Mutating a nanobody against an Rrf2 family regulator

The target is an Rrf2 family transcriptional regulator from Chloroflexota, possibly a single domain of it, and the starting design is a 124-residue nanobody that sits mainly against its C-terminal stretch. Nothing here is measured at the bench: the structures are predictions, and each effect is judged from how the modelled interface scores.

Target sequence: MRVSAKELYGLRAMGEFARHYGQGPLSLADVARSQGISQPYLEQIAADLRRAGLLCSKRGAQGGYTLARSPSTMTAGDVIRALEGNILPVQCMADEMCVPCSHEEGCTARGMWEVVRDRLVETLDSMTLADL

Starting nanobody: QVQLVESGGGLVQAGGSLRLSCAASRRTDSISVTAWFRQAPGKEREFVAKIIFVIDLKTYGDSVKGRFTISRDKGKNTVYLQMDSLKPEDTAVYYCAAKDKRKRPTPESFFNYWGQGTQVTVSS

Predicted complex (target, then binder):
């Protein structure tokens, strides 16, 4: 089980936007530099976050991005869902046709992964961007 | 509907201690975060402490770090704020607030339930 680069960099970027909230728009170039993210990749991440309603963009020379609302009302779970569509510990939980289970192990293990998913969701939805 | 009831407030001399309690009006296992806030007259509401139940993560406002301790009695479904080394500057109405994991956050508030507050007065 591994965190994707998109999740990792998305949370890093959103932490920076949260710390800058209320100080005007922040450019993606500045965020890319400060967080060590390629700017083209950060542009893809920002587009997803804007589409999900977590970032707002501003045009012009003084433009950039801001959080769409207070970081104290936006959770880490909101960010992960915006980037991945779901919060799952293993890929096969997203797929209705997960790896064919052996008669003993696959069916039993899914129940365990559902408990892990529920704890992951509860944890990520209990943490706000103000906590980062 | 869940209501939060604070207790344990009162008058105490500087350097003293108080223990606040936050209990839900009915027992529920859906509360995921409990926090304490305070508001002194003429000032904005200030974050004091919170506990995220699932990972037992506790965080504190800078002005109270090292003096206040948040804790939970899971069996009694009660959250406590132990306040030690109290100063006159700690005088405020203290509120508990809670997040219900079954409810969506609003754009204006992460917390779903708020208590009515309990007065803490620290005399010099």
């Amino acid at each position: 089980m591994r965190v994707s680069a998109k999740e990792l960099y998305g949370l890093r970027a959103m932490g920076e936007f949260a710390r800058h909230y209320g100080q005007g728009p922040l450019s993606l170039a500045d965020v890319a530099r400060s967080q060590g993210i390629s700017q083209p990749y950060l542009e893809q991440i920002a587009a997803d976050l804007r589409r999900a309603g977590l970032l707002c963009s501003k045009r012009g020379a003084q433009g950039g991005y801001t959080l769409a609302r207070s970081p104290s009302t936006m959770t880490a779970g909101d960010v992960i869902r915006a980037l991945e569509g779901n919060i799952l510990p293993v890929q096969c939980m997203a797929d209705e046709m997960c790896v064919p289970c052996s008669h003993e192990e696959g069916c039993t293990a899914r129940g365990m992964w559902e408990v892990v998913r529920d704890r992951l969701v509860e944890t990520l939805d209990s943490m706000t961007l103000a906590d980062l | 509907q869940v209501q939060l009831v604070e207790s344990g407030g009162g008058l105490v001399q500087a350097g003293g201690s108080l223990r606040l309690s936050c209990a839900a009006s009915r027992r529920t296992d859906s509360i995921s975060v409990t926090a304490w806030f305070r508001q002194a007259p003429g000032k904005e509401r200030e974050f004091v402490a919170k506990i995220i139940f699932v990972i037992d993560l506790k965080t504190y406002g800078d002005s109270v770090k090292g003096r206040f301790t948040i804790s939970r009695d899971k069996g009694k479904n009660t959250v406590y704020l132990q306040m030690d080394s109290l100063k006159p500057e700690d005088t405020a109405v203290y509120y508990c607030a809670a997040k219900d994991k079954r409810k969506r956050p609003t754009p204006e508030s992460f917390f779903n339930y708020w208590g009515q507050g309990t007065q803490v007065t620290v005399s010099s």

Residues are numbered sequentially along each chain, not by an antibody scheme. In CDR1, the nanobody's V33 rests on target S126. In CDR2, K50 forms a salt bridge with target D131, I52 meets target S126, V54 lies against target R119, E122 and T123, and I55 also touches T123. In CDR3, K101 pairs with target E122, while F110 sits against target T75, S126 and T128. This design is the first baseline, and a mutation is carried forward only if it scores above the baseline of the moment.

Round 1 tries F110Q in CDR3, which scores far below the baseline. The phenylalanine ring lies across target T75, S126 and T128, whereas the glutamine variant cannot be placed reliably on the target. Although these target residues carry hydroxyls, their carbon atoms offer a surface that a flat ring probably covers better than a flexible amide does.

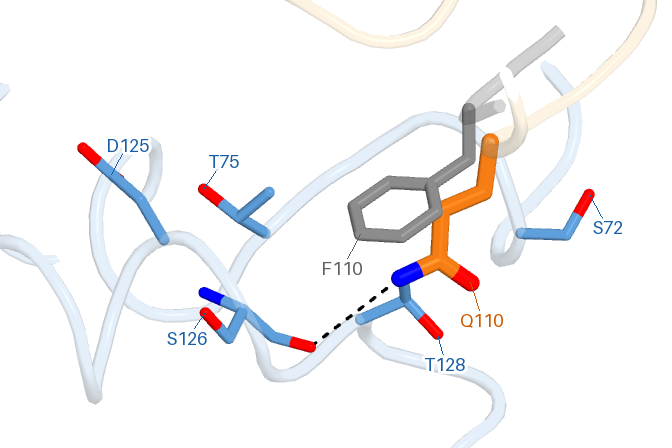
F110Q with target S72, T75, D125, S126 and T128, showing the old side chain in gray, the new one in orange and the target's residues in blue. Each close-up shows one of several predicted models, with close polar atoms joined by dashes; the text follows the consensus of the predictions, so the two can differ.

Round 2 makes K50N in CDR2, and the mutation is expected to reduce affinity. Lysine forms the salt bridge with target D131. The variant has no dependable pose to inspect, but asparagine is shorter and neutral, so loss of the charge pair is the likely cause.

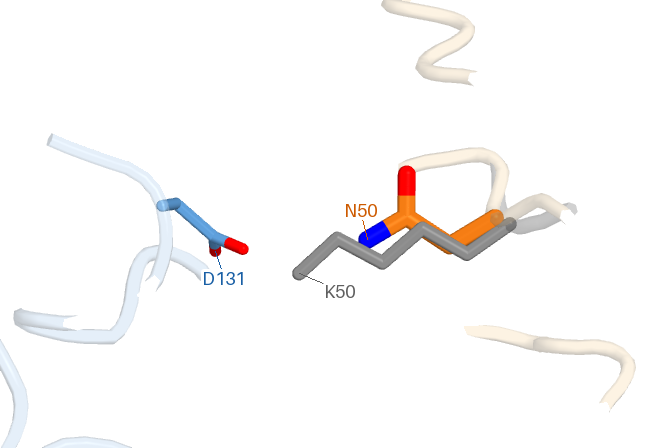
K50N beside target D131.

In round 3, V54I in CDR2 scores above the baseline. Isoleucine touches the same target residues as valine, R119, E122 and T123, and its extra carbon may fill the space along this helix more snugly. V54I joins the baseline.

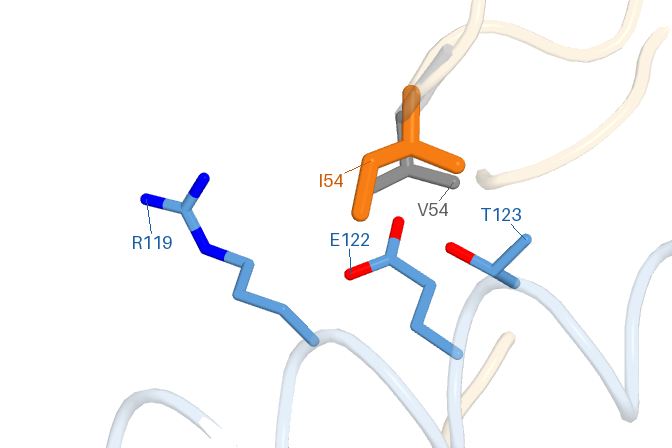
V54I with target R119, E122 and T123.

Round 4 tests K50R, which scores below the baseline. Arginine still makes the salt bridge with target D131, so the contacts do not explain the drop. Its broader charged head may fit less well than the compact tip of lysine.

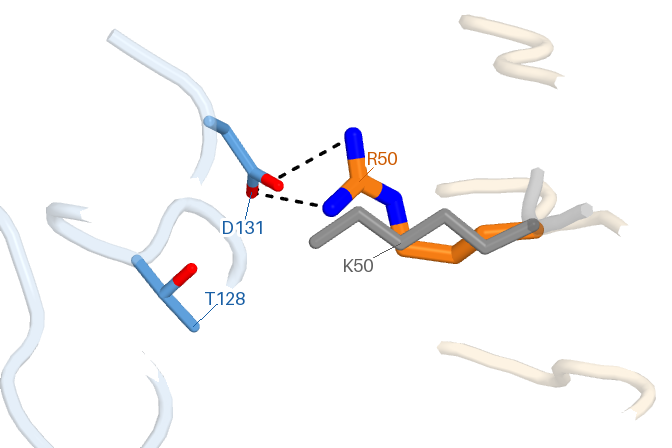
K50R near target T128 and D131.

Round 5 introduces T106N in CDR3, and the score is essentially unchanged. Threonine and asparagine each only graze target T73, leaving little to gain or lose directly. The baseline keeps T106.

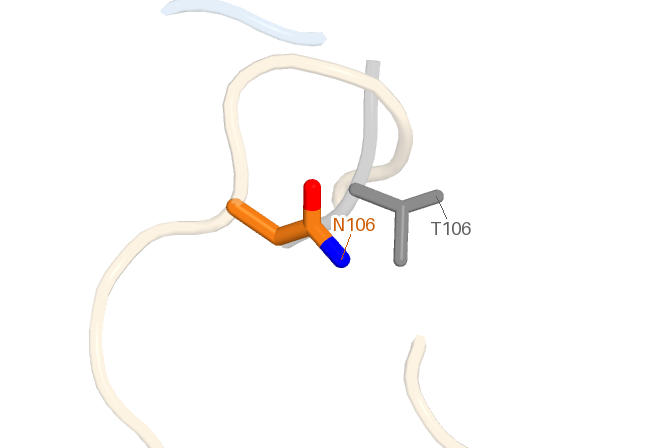
T106N, with no target residue near enough to draw.

Round 6 repeats K50N, now alongside I54, and it scores far below the baseline. Once more, removing the partner of target D131 leaves the nanobody without a trustworthy placement. The gain from I54 does not make up for the missing lysine.

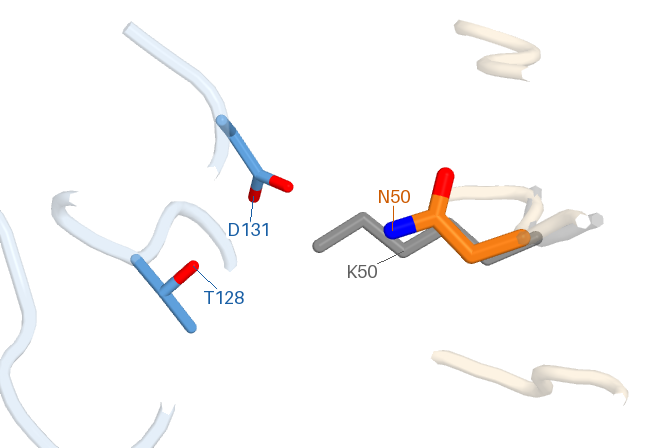
K50N with target T128 and D131.

Round 7 makes K99W in CDR3, a mutation expected to enhance affinity. Lysine hardly reaches target D125, while tryptophan lies against both D125 and S126. Other contacts shift too: nanobody S32 gains a hydrogen bond to target E122, I55 meets target M127, and R104 forms a salt bridge with target D125, while I54 loses target T123. The broad ring plausibly fills an underused space and settles the neighboring loops. The baseline now carries V54I and K99W.

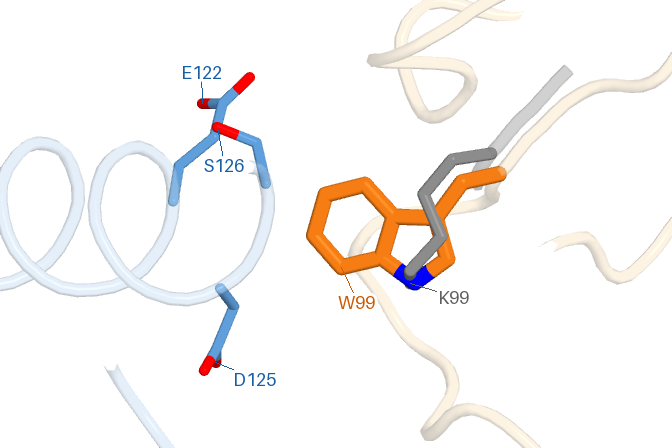
K99W beside target E122, D125 and S126.

Round 8 applies T106N to this baseline, and it scores above it. The residue still only brushes target T73, and the differences lie elsewhere. Nanobody P105 gains contact with target T75 and D125, R104 comes against target R81 and gives up its salt bridge with D125, and I54 loses target R119. The effect seems indirect, perhaps a change in CDR3 shape that pays off with W99 present, since the same mutation is neutral in round 5. T106N is carried forward.

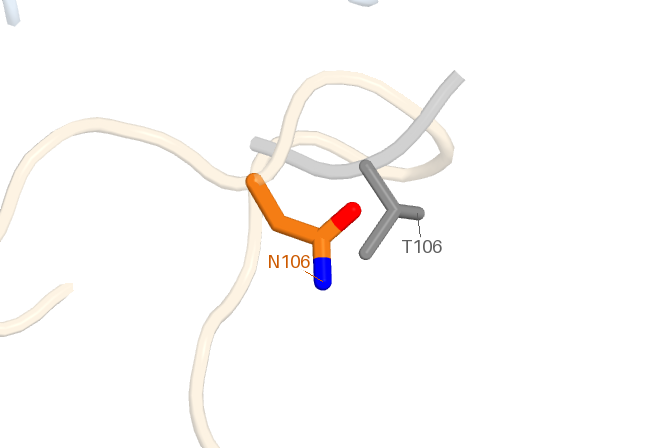
T106N, with no target residue within drawing distance.

In round 9, F110L is expected to reduce affinity sharply. Leucine touches target T73 in place of the ring's three partners, T75, S126 and T128. Taken with the glutamine result, this suggests that hydrophobicity alone is not enough and that the ring's size and flat shape matter.

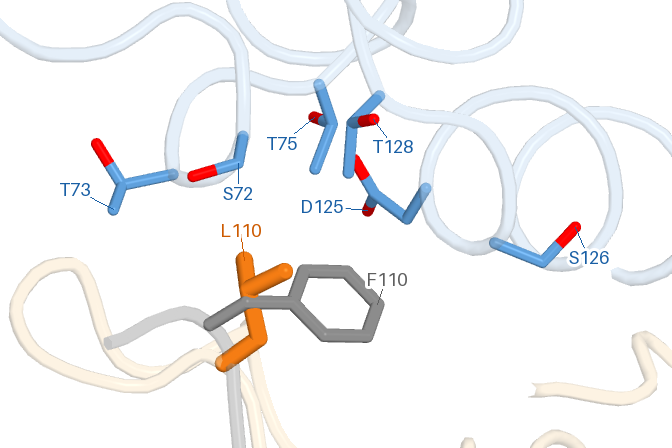
F110L among target S72, T73, T75, D125, S126 and T128.

Round 10 tries K50D, and the variant scores far below the baseline. No convincing pose emerges. Aspartate would put a negative charge near target D131, presumably turning the lysine's attraction into repulsion.

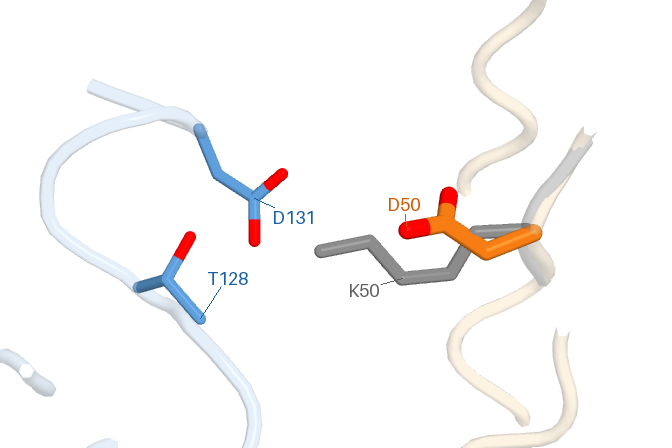
K50D laid onto the earlier design's pose, with target T128 and D131.

Round 11 makes W99R, which is expected to reduce affinity. In the current baseline, tryptophan covers target E122, D125 and S126, and arginine exchanges that for a hydrogen bond to the D125 backbone. Nanobody S32 also loses its hold on target E122. I54 regains target R119 and T123, and R104 is no longer close to the like charge of target R81, but these changes do not compensate. As with lysine, a long charged chain seems a poorer match here than a broad ring.

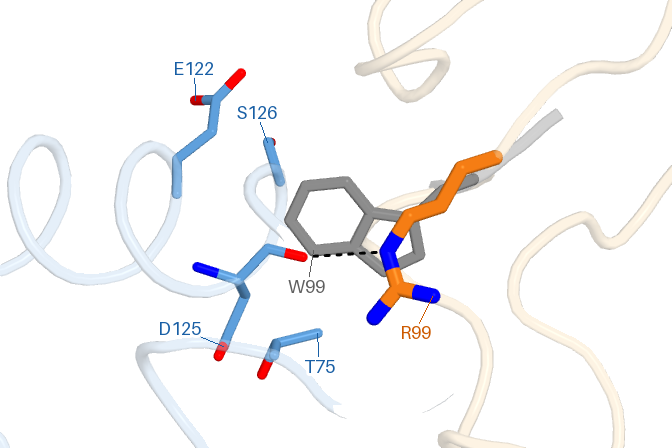
W99R with target T75, E122, D125 and S126.

Round 12 tests S32T in CDR1, and it scores below the baseline. Both residues touch target E122 and hydrogen bond to it, so the contacts offer no explanation. The added methyl group may be awkward to accommodate.

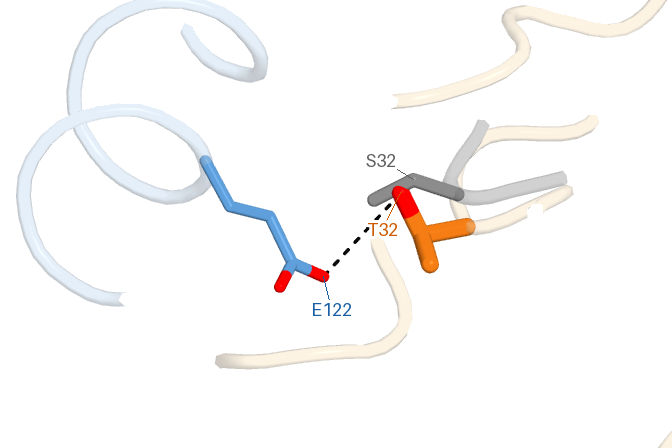
S32T beside target E122.

In round 13, S109T in CDR3 scores level with the baseline. Either side chain makes only glancing contact with target T73, which fits a position at the edge of the interface. S109 stays.

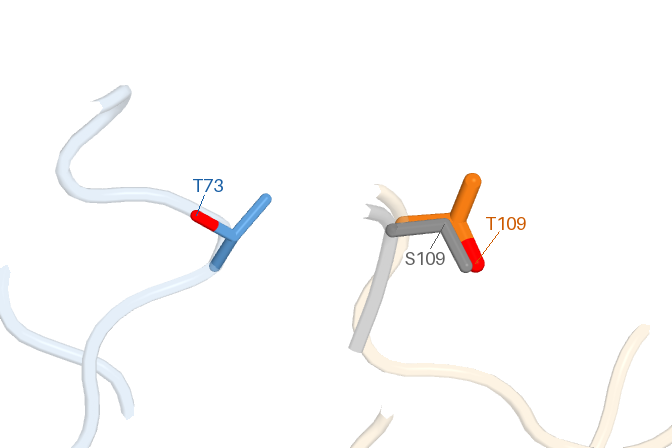
S109T near target T73.

Round 14 introduces K101G in CDR3, and affinity is expected to fall. Lysine both lies against target E122 and forms a salt bridge with it. Glycine has no side chain to do either and is left with only a faint contact.

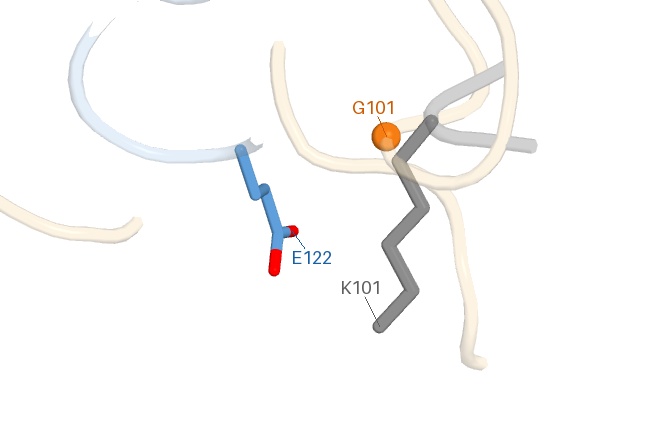
K101G with target E122.

Round 15 makes I55L in CDR2, with no clear change in expected affinity. Leucine rests on target M127 just as isoleucine does, although nanobody I52 loses its own contact with that methionine. Either hydrophobic shape appears to serve, and the baseline keeps I55.

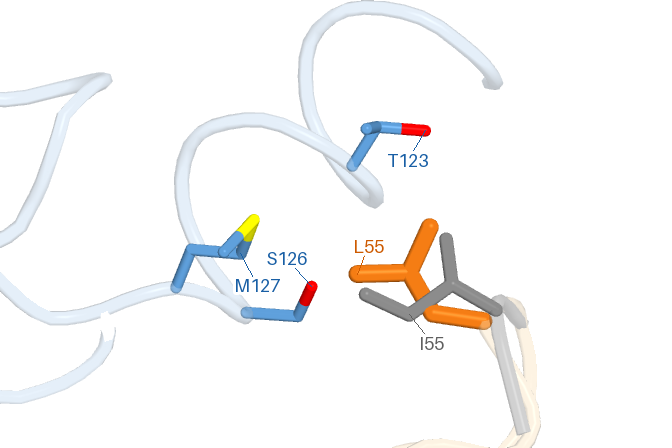
I55L with target T123, S126 and M127.

Round 16 tries K101P, which scores below the baseline. Proline remains in contact with target E122 but cannot form the salt bridge. Glycine and proline both remove the charge, which points to the ion pair as the useful feature, though both could also disturb the loop's backbone.

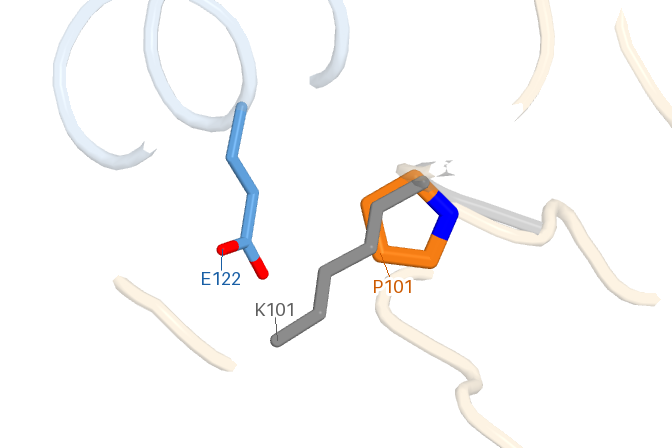
K101P beside target E122.

Round 17 tests I54F, and a large reduction in affinity is expected. Isoleucine touches target E122 in the baseline, whereas phenylalanine meets target T123 instead. Since the small step up from valine helps, the ring probably exceeds the room available or has an unsuitable shape for it. I54 stays.

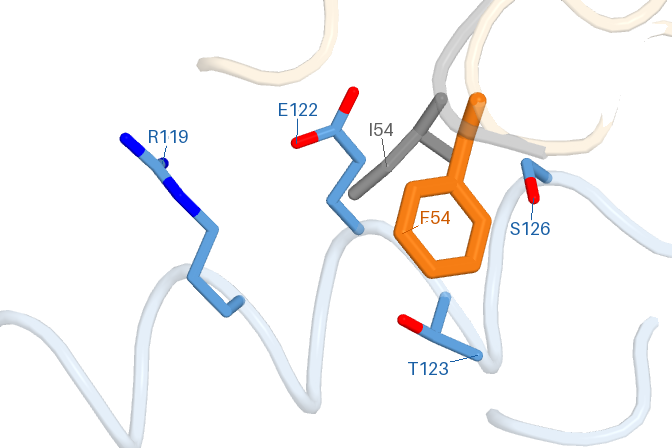
I54F with target R119, E122, T123 and S126.

The best design is the one from round 8, carrying V54I, K99W and T106N. It scores far above the starting nanobody, and its interface is predicted with moderate confidence.

Final nanobody: QVQLVESGGGLVQAGGSLRLSCAASRRTDSISVTAWFRQAPGKEREFVAKIIFIIDLKTYGDSVKGRFTISRDKGKNTVYLQMDSLKPEDTAVYYCAAWDKRKRPNPESFFNYWGQGTQVTVSS

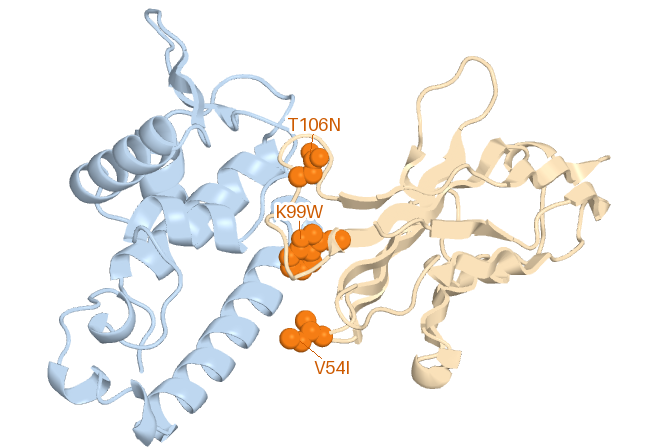
The whole final complex, with the target in pale blue, the nanobody in pale orange and the side chains changed by V54I, K99W and T106N as orange spheres.

Against this target, the predictions favor a binder that covers the helical surface around target E122, D125 and S126, and the neighboring loop residues, with aromatic and aliphatic side chains, while pairing lysines with the flanking acids. On the nanobody, that means phenylalanine at 110 over target T75, S126 and T128, and tryptophan at 99 over target E122, D125 and S126. Lysine is preferred at 50, facing target D131, where even arginine scores lower, and at 101, facing target E122.

Around these, the models favor isoleucine at nanobody position 54 and a small hydrogen-bonding serine at 32, both against target E122, and they accept isoleucine or leucine at 55 against target M127. Asparagine at 106 helps alongside W99, apparently indirectly. Nanobody V33, I52, R104 and P105 also contact the target, and the P107 backbone hydrogen bonds to target R69 and T73, but these positions are untested. The changes to avoid are giving up the ring at 99 or 110, removing the charge at 50 or 101, reversing it at 50, adding a branch at 32, and placing a bulky ring at 54.